Designing a nanobody against a SPOR domain-containing protein

The target is a SPOR domain-containing protein from a Peptococcaceae bacterium, and the sequence here may be just one of its domains. The site combines a helical surface, where small hydrophobic residues lie among charged ones, with neighbouring strands.

Target: MADWINGPCFYVSCVDGDKFVLLAGPFRTHQEALDLVDKAAKLACKLDRKAAFYSFGTVKMADGHKQGILNKYLGV

Starting nanobody: QVQLVESGGGLVQAGGSLRLSCVVSGSVSSSVRHGWYRQAPGKQRELVAAIIFDEFTGYVDSVKGRFTISKDNAKKTVYLQMNSLKPEDTADYFCNLQLLYSFSGGVWGQGTQVTVSS

The two are predicted to dock like this:
């Protein structure tokens, strides 16, 4: 995996029932994540109709070693 | 200020149909979830159906294929079409509007009673 962030970073996230999911990221700034929340949430709904029940938002993480599950589809 | 007013509840025989309406007043952003919840006596309120981004719908398993949520943006109204009603569907039905990216509790209507007799 490339383009890791060592240190605090931001993701687009959602809560899938009791499971926390990283949809897009990592991003170095909160604004980068905020700019993609709508697009990521709409894509999640296209891929999983149960996403209509999910809570979407952003999250700050201690590091950015995980890739958001929708990164490839979002071109990030 | 956003207000929600439900209507369309009533008494219906098993197998029958009802259409619930939820009229939305005030200004609402496009990043919202409209939901129908229900609460039977002695039970917790449960989400039944939701529509987000005016397009994507979701349903709990017990109502799939029987209930349809829809939205008419011109009338600022969210509908719940309930077909093939069962006594188990008896409950107070509540319309809810929630901002997708906020932890506020959202806006609730006063509810409309649906009673399904056998």

Numbering runs sequentially along each chain. All structures here are computed, and each verdict rests on a predicted interface, with no affinity measured.

At the start, the binder's CDR1 residue Arg33 hydrogen-bonds to the backbone of target Ala52 and Tyr54. The binder's Leu47 and Ala50 rest on target Phe53, its Ile52, Phe53 and Phe56 gather around target Cys45, and its Tyr101 meets target Val37. Each mutant is built on the best design so far, called the reference, and compared with it.

What happens if the binder takes Ile52 to Pro and Phe56 to Trp in CDR2, with Leu100 to Ser in CDR3?

Prediction: The combination is expected to hurt. In the reference, Ile52 fits against target Cys45, Ala52 and Phe56, and binder Phe56 covers target Cys45 and Lys46. The mutant cannot be placed reliably. Proline may distort the backbone or tryptophan crowd the helix, but their effects cannot be separated.

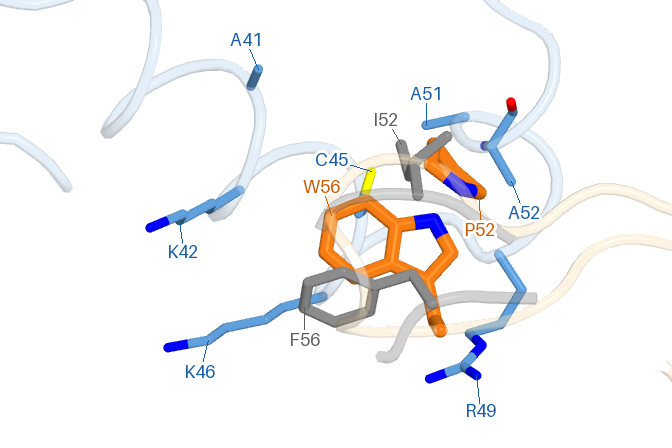
Binder Phe56 to Trp and Ile52 to Pro, overlaid on the reference pose near target Cys45, Lys46 and Ala52, with old side chains gray, new ones orange and target residues blue. Throughout, dashed lines are the polar contacts of just the one model drawn; the text follows the consensus of the predictions, so the two can differ.

How does the binder respond to Gly58 to Val, in CDR2?

Prediction: Valine is expected to hurt. The glycine only grazes target Arg49, Ala52 and Phe53, and no dependable pose emerges for the mutant. A branched, nonpolar group may sit poorly beside the charged arginine.

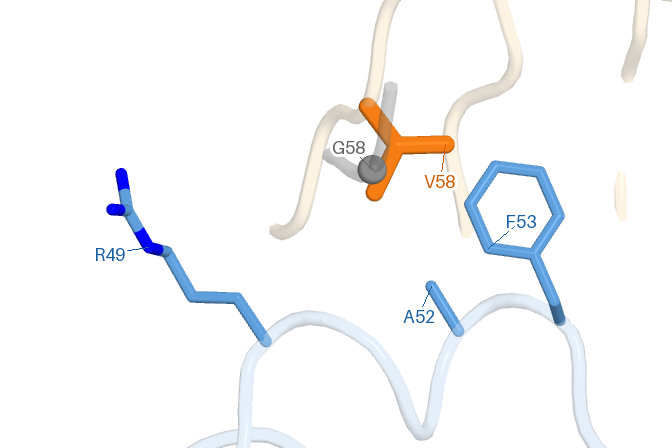
Binder Gly58 to Val near target Arg49, Ala52 and Phe53.

What about the binder's Phe53 to Val and Phe56 to Leu, together with Tyr101 to Val in CDR3?

Prediction: We expect this set to hurt. The two phenylalanines cover target Ala41, Lys42, Cys45 and Lys46, while the tyrosine leans on target Val37. The new pose is uncertain; smaller aliphatic groups may cover too little of the helix.

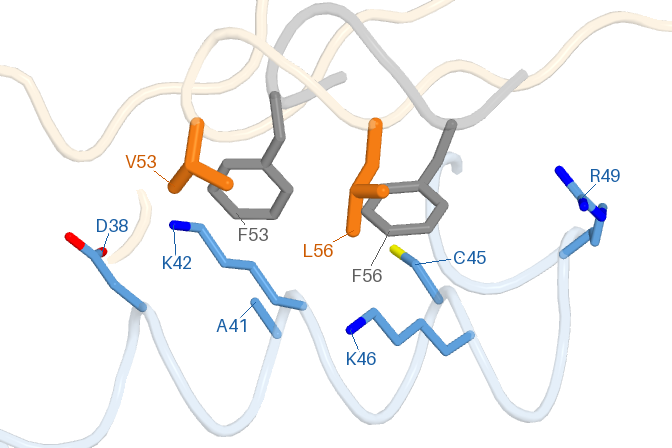
Binder Phe56 to Leu and Phe53 to Val near target Ala41, Lys42, Cys45 and Lys46.

What does Ala50 to Trp do at the base of the binder's CDR2?

Prediction: The replacement is expected to hurt. Alanine already reaches target Phe53 with just a methyl group, so there is probably little room for an indole ring. The modelling finds no convincing arrangement for the mutant.

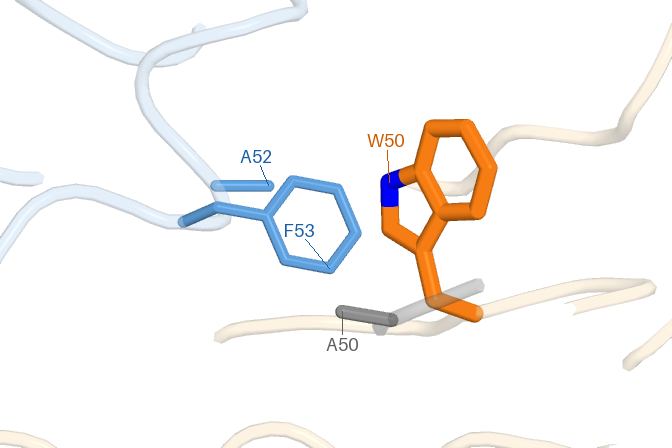
Binder Ala50 to Trp beside target Ala52 and Phe53.

Suppose the binder receives Phe53 to His, Phe56 to Gly and Tyr101 to Phe?

Prediction: Together they are expected to hurt, and the pose is unresolved. Position 101 keeps a ring like the one that meets target Val37, but one ring beside target Cys45 turns polar and the other disappears. Lost hydrophobic cover is a plausible cause.

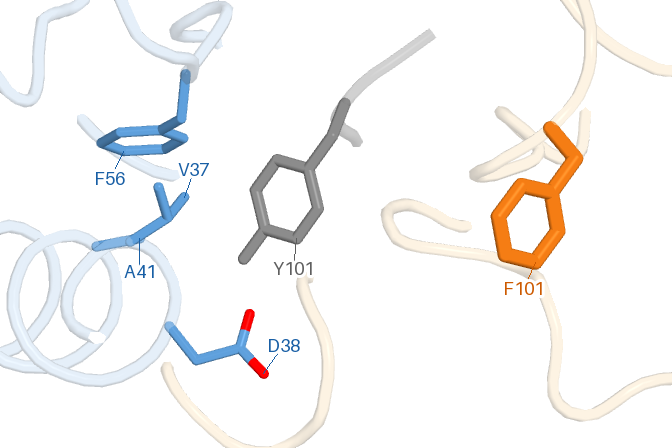
Binder Tyr101 to Phe, overlaid on the reference pose near target Val37, Asp38, Ala41 and Phe56.

How does Tyr59 to Pro fare, at the end of the binder's CDR2?

Prediction: Proline is expected to hurt. The tyrosine only brushes target Phe53, so its contacts do not explain why the pose becomes unreliable. Proline lacks a backbone NH and may disturb the binder's own strand.

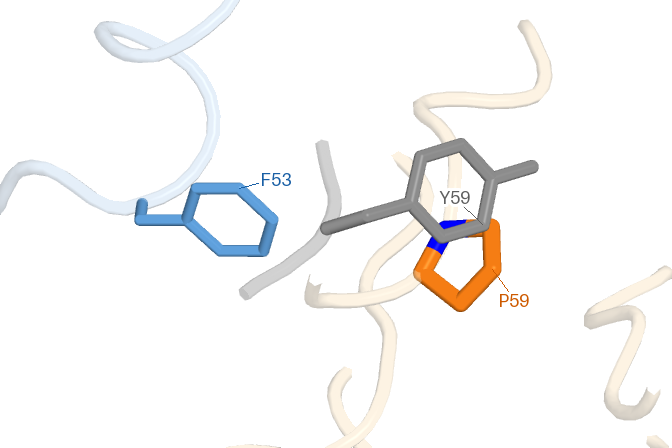
Binder Tyr59 to Pro near target Phe53.

What if the binder combines Phe53 to Leu, Phe56 to Val and Leu100 to Phe?

Prediction: This mutant, too, is expected to hurt binding. It adds a ring where Leu100 skims target Phe56, while removing both rings from the target patch between Ala41 and Lys46. With no trustworthy pose, we can only suspect that this patch prefers broad, flat partners.

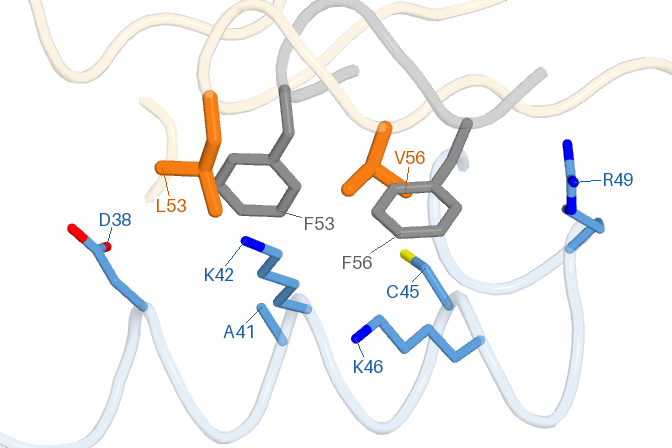
Binder Phe53 to Leu and Phe56 to Val near target Ala41, Lys42, Cys45 and Lys46.

What follows from three adjacent replacements in the binder's CDR2, Phe56 to Leu, Thr57 to Tyr and Gly58 to Ser?

Prediction: The expected effect is to hurt. Thr57 and Gly58 lie at the fringe of target Arg49 and Ala52, whereas binder Phe56 presses on target Cys45 and Lys46. The new contacts are unknown, and no replacement can be singled out.

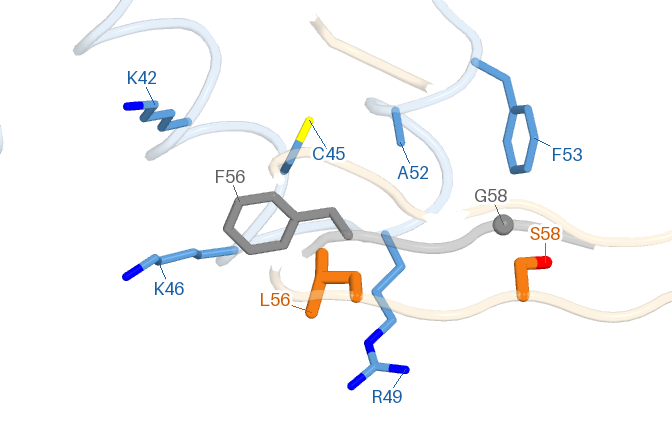
Binder Phe56 to Leu and Gly58 to Ser near target Cys45, Lys46, Arg49 and Phe53.

What does the binder make of Gly58 to Leu?

Prediction: Leucine is expected to hurt, and it yields no clear pose. As with valine, a purely hydrophobic side chain seems a poor match for the spot bordered by target Arg49, Ala52 and Phe53.

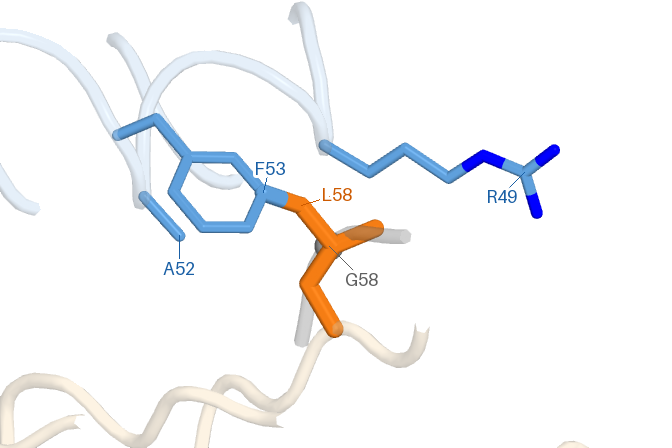
Binder Gly58 to Leu near target Arg49, Ala52 and Phe53.

And Gly58 to Asn, at the same binder position?

Prediction: Asparagine is expected to help. Where glycine made glancing contact, it settles against target Arg49 and Phe53. Elsewhere, binder Arg33 gains a hydrogen bond to the backbone of target Phe53, and Leu100 closes onto target Phe56. A compact, neutral amide plausibly fills the gap while tolerating the nearby charge. This mutant becomes the reference.

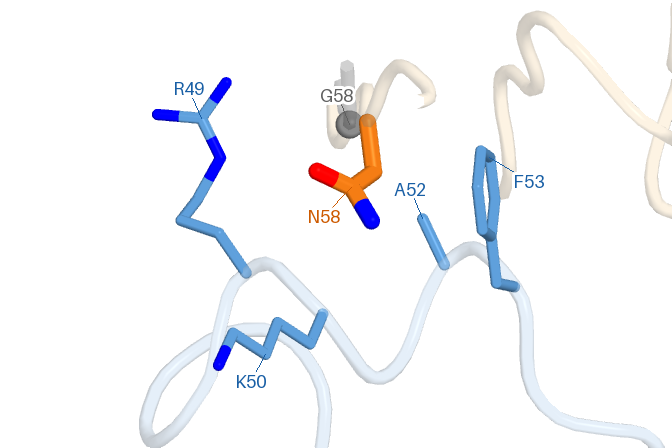
Binder Gly58 to Asn among target Arg49, Lys50, Ala52 and Phe53.

What comes of the binder's Arg33 to Lys, Asn58 to Arg and Tyr59 to His?

Prediction: They are expected to hurt badly. Arg33 bonds to the backbone of target Phe53 and Tyr54, which lysine may be unable to reproduce. Position 58 also brings positive charge toward target Arg49. Either could matter, but the pose is too uncertain to tell.

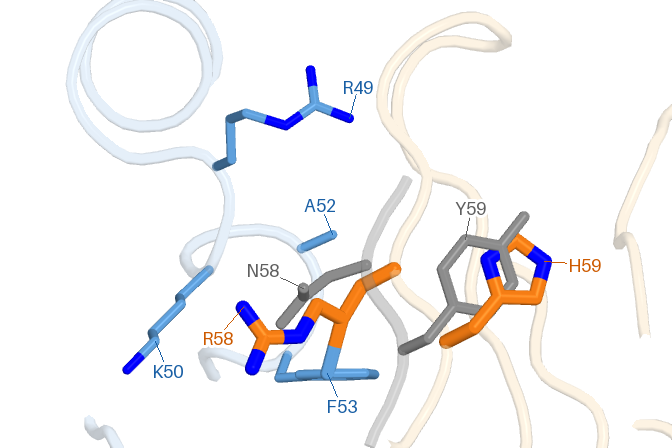
Binder Asn58 to Arg and Tyr59 to His near target Arg49, Lys50 and Phe53.

What is the effect of the binder's Phe53 to Thr on its own?

Prediction: It is expected to hurt severely. The ring now spans target Asp38, Ala41 and Lys42, and without it no reliable pose is found. Threonine is probably too short and polar to cover the alanine and the hydrocarbon stem of the lysine.

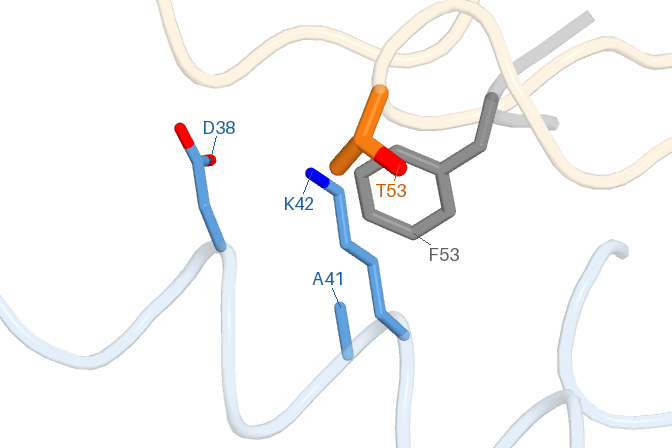
Binder Phe53 to Thr near target Asp38, Ala41 and Lys42.

How about Ile52 to Thr, next door in the binder?

Prediction: We expect threonine to hurt a great deal. Isoleucine nestles against target Ala52 and Phe56. Threonine keeps the branching but would offer a hydroxyl and less bulk to these nonpolar partners, which may be why the mutant has no settled placement.

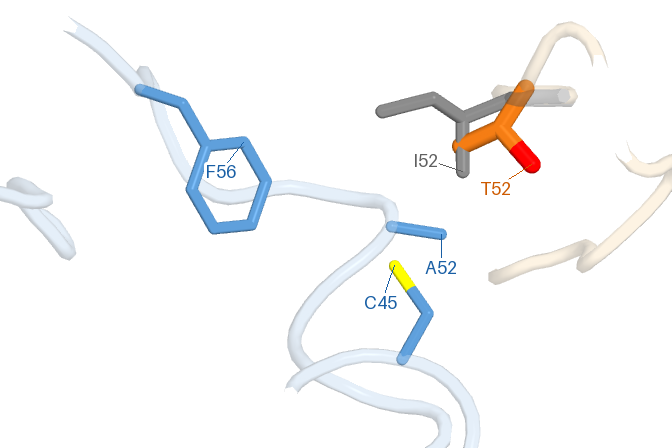
Binder Ile52 to Thr, overlaid on the reference pose near target Cys45, Ala52 and Phe56.

Where do Phe53 to Leu, Asn58 to Asp and Tyr101 to Ser leave the binder?

Prediction: The trio is expected to hurt greatly. It alters the ring over target Ala41, the amide against target Arg49, and the tyrosine that now rests on target Leu34. Aspartate might attract the arginine, but the doubtful pose gives no evidence of that, and the individual effects stay unknown.

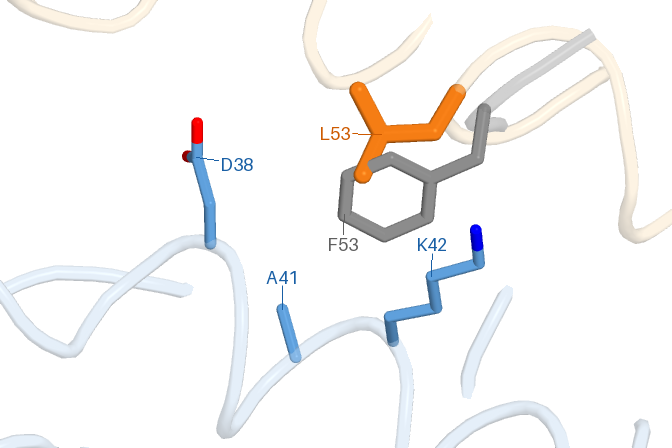
Binder Phe53 to Leu, overlaid on the reference pose near target Asp38, Ala41 and Lys42.

What if the binder takes Ser31 to Val in CDR1, plus Phe56 to Leu and Leu100 to Ile?

Prediction: These are expected to hurt substantially. Valine cannot make the serine's side-chain hydrogen bond to target Asp38. The other replacements reshape residues that lie on target Cys45, Lys46 and Phe56. No firm pose shows which matters most.

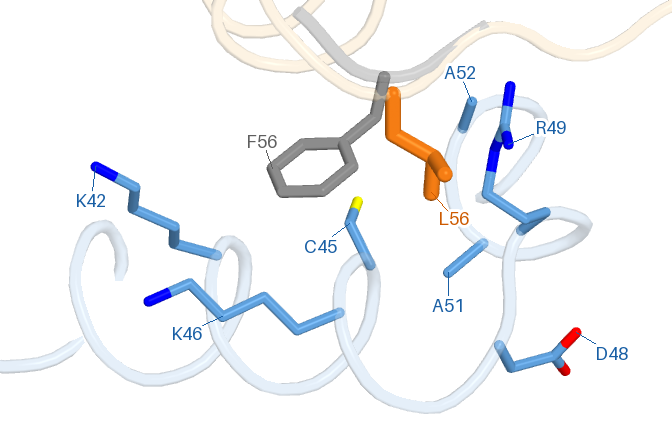
Binder Phe56 to Leu, overlaid on the reference pose near target Lys42, Cys45 and Lys46.

How do Leu99 to Arg, Tyr101 to Gly and Gly105 to Asp play out in the binder's CDR3?

Prediction: They are expected to help greatly. Position 101 trades the tyrosine's contact with target Leu34 for a backbone-to-backbone hydrogen bond with target Phe56, and binder Phe103 gains contact with target Val15 and Gly57. Positions 99 and 105 have no steady target partner before or after. The loop may now lie more easily along the target strand, though the credit belongs to the set. All three are carried into the new reference.

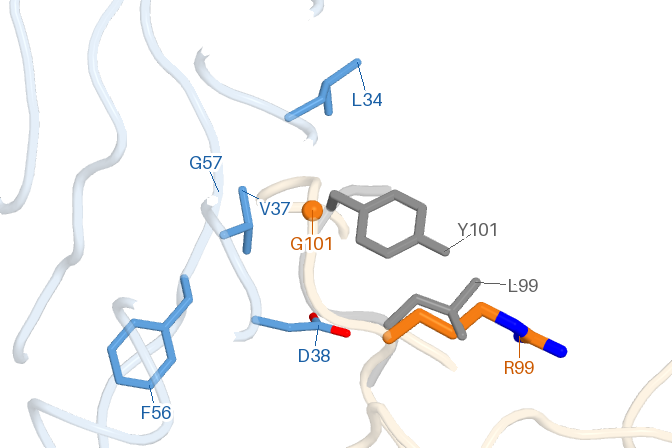
Binder Tyr101 to Gly and Leu99 to Arg, shown with target Leu34, Val37, Phe56 and Gly57.

What does Phe56 to Arg do in the binder's CDR2?

Prediction: Arginine is expected to hurt sharply. The ring lies across target Lys42, Cys45 and Lys46, and arginine keeps only the cysteine. Binder Ala50 picks up target Ala52, but binder Phe53 loses target Asp38, Asn58 loses target Arg49, and Val60 loses target Phe53. Positive charge between the lysines probably unsettles the wider interface.

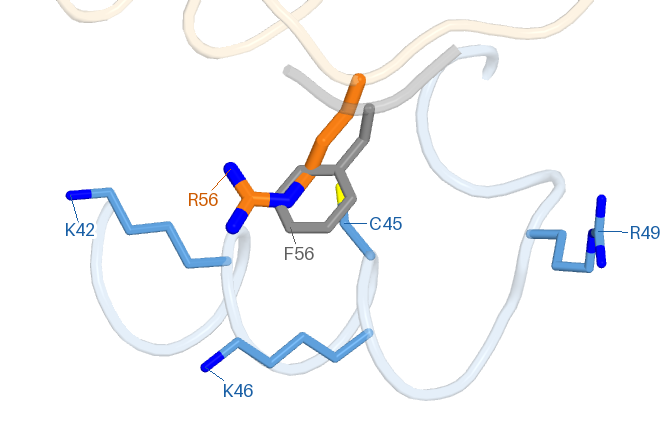
Binder Phe56 to Arg near target Lys42, Cys45, Lys46 and Arg49.

The best design overall carries Gly58 to Asn, Leu99 to Arg, Tyr101 to Gly and Gly105 to Asp. Its interface is modelled with confidence and predicted to be far better than the starting one.

Final nanobody: QVQLVESGGGLVQAGGSLRLSCVVSGSVSSSVRHGWYRQAPGKQRELVAAIIFDEFTNYVDSVKGRFTISKDNAKKTVYLQMNSLKPEDTADYFCNLQRLGSFSDGVWGQGTQVTVSS

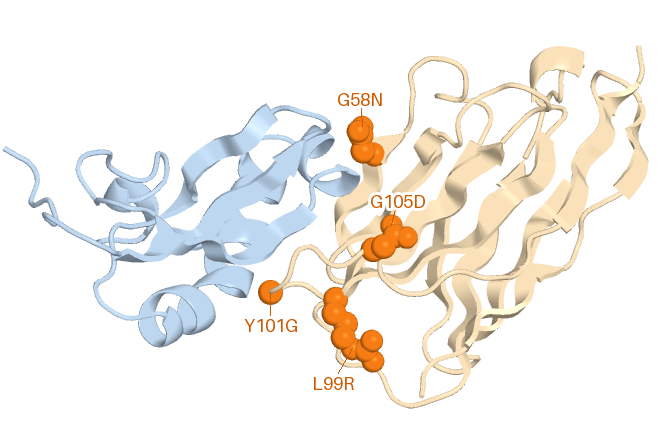
The final complex, with the target pale blue, the binder pale orange and side chains that differ from the start as orange spheres.

What, then, does this target want? On the helical surface, the predictions favor aromatic rings at binder positions 53 and 56, covering target Ala41, Cys45 and the flanking lysines, with hydrophobic Ile52 against target Ala52 and Phe56. Around target Phe53, they favor small Ala50, the framework's Leu47 and Val60, and a neutral amide at binder position 58.

Along the strands, the favored CDR3 offers Gly101's backbone to target Phe56, sets Leu100 against target Val37 and Phe56, and spreads Phe103 over target Ser13 to Val15 and Ser55 to Gly57. Hydrogen bonds join binder Ser31 to target Asp38, Arg33 to the backbone of target Phe53, and Gln98 to target Ser55, though none is tested alone.

In the binder, the predictions argue against threonine at 52 or 53, arginine at 56, tryptophan at 50, valine or leucine at 58, and proline at 59.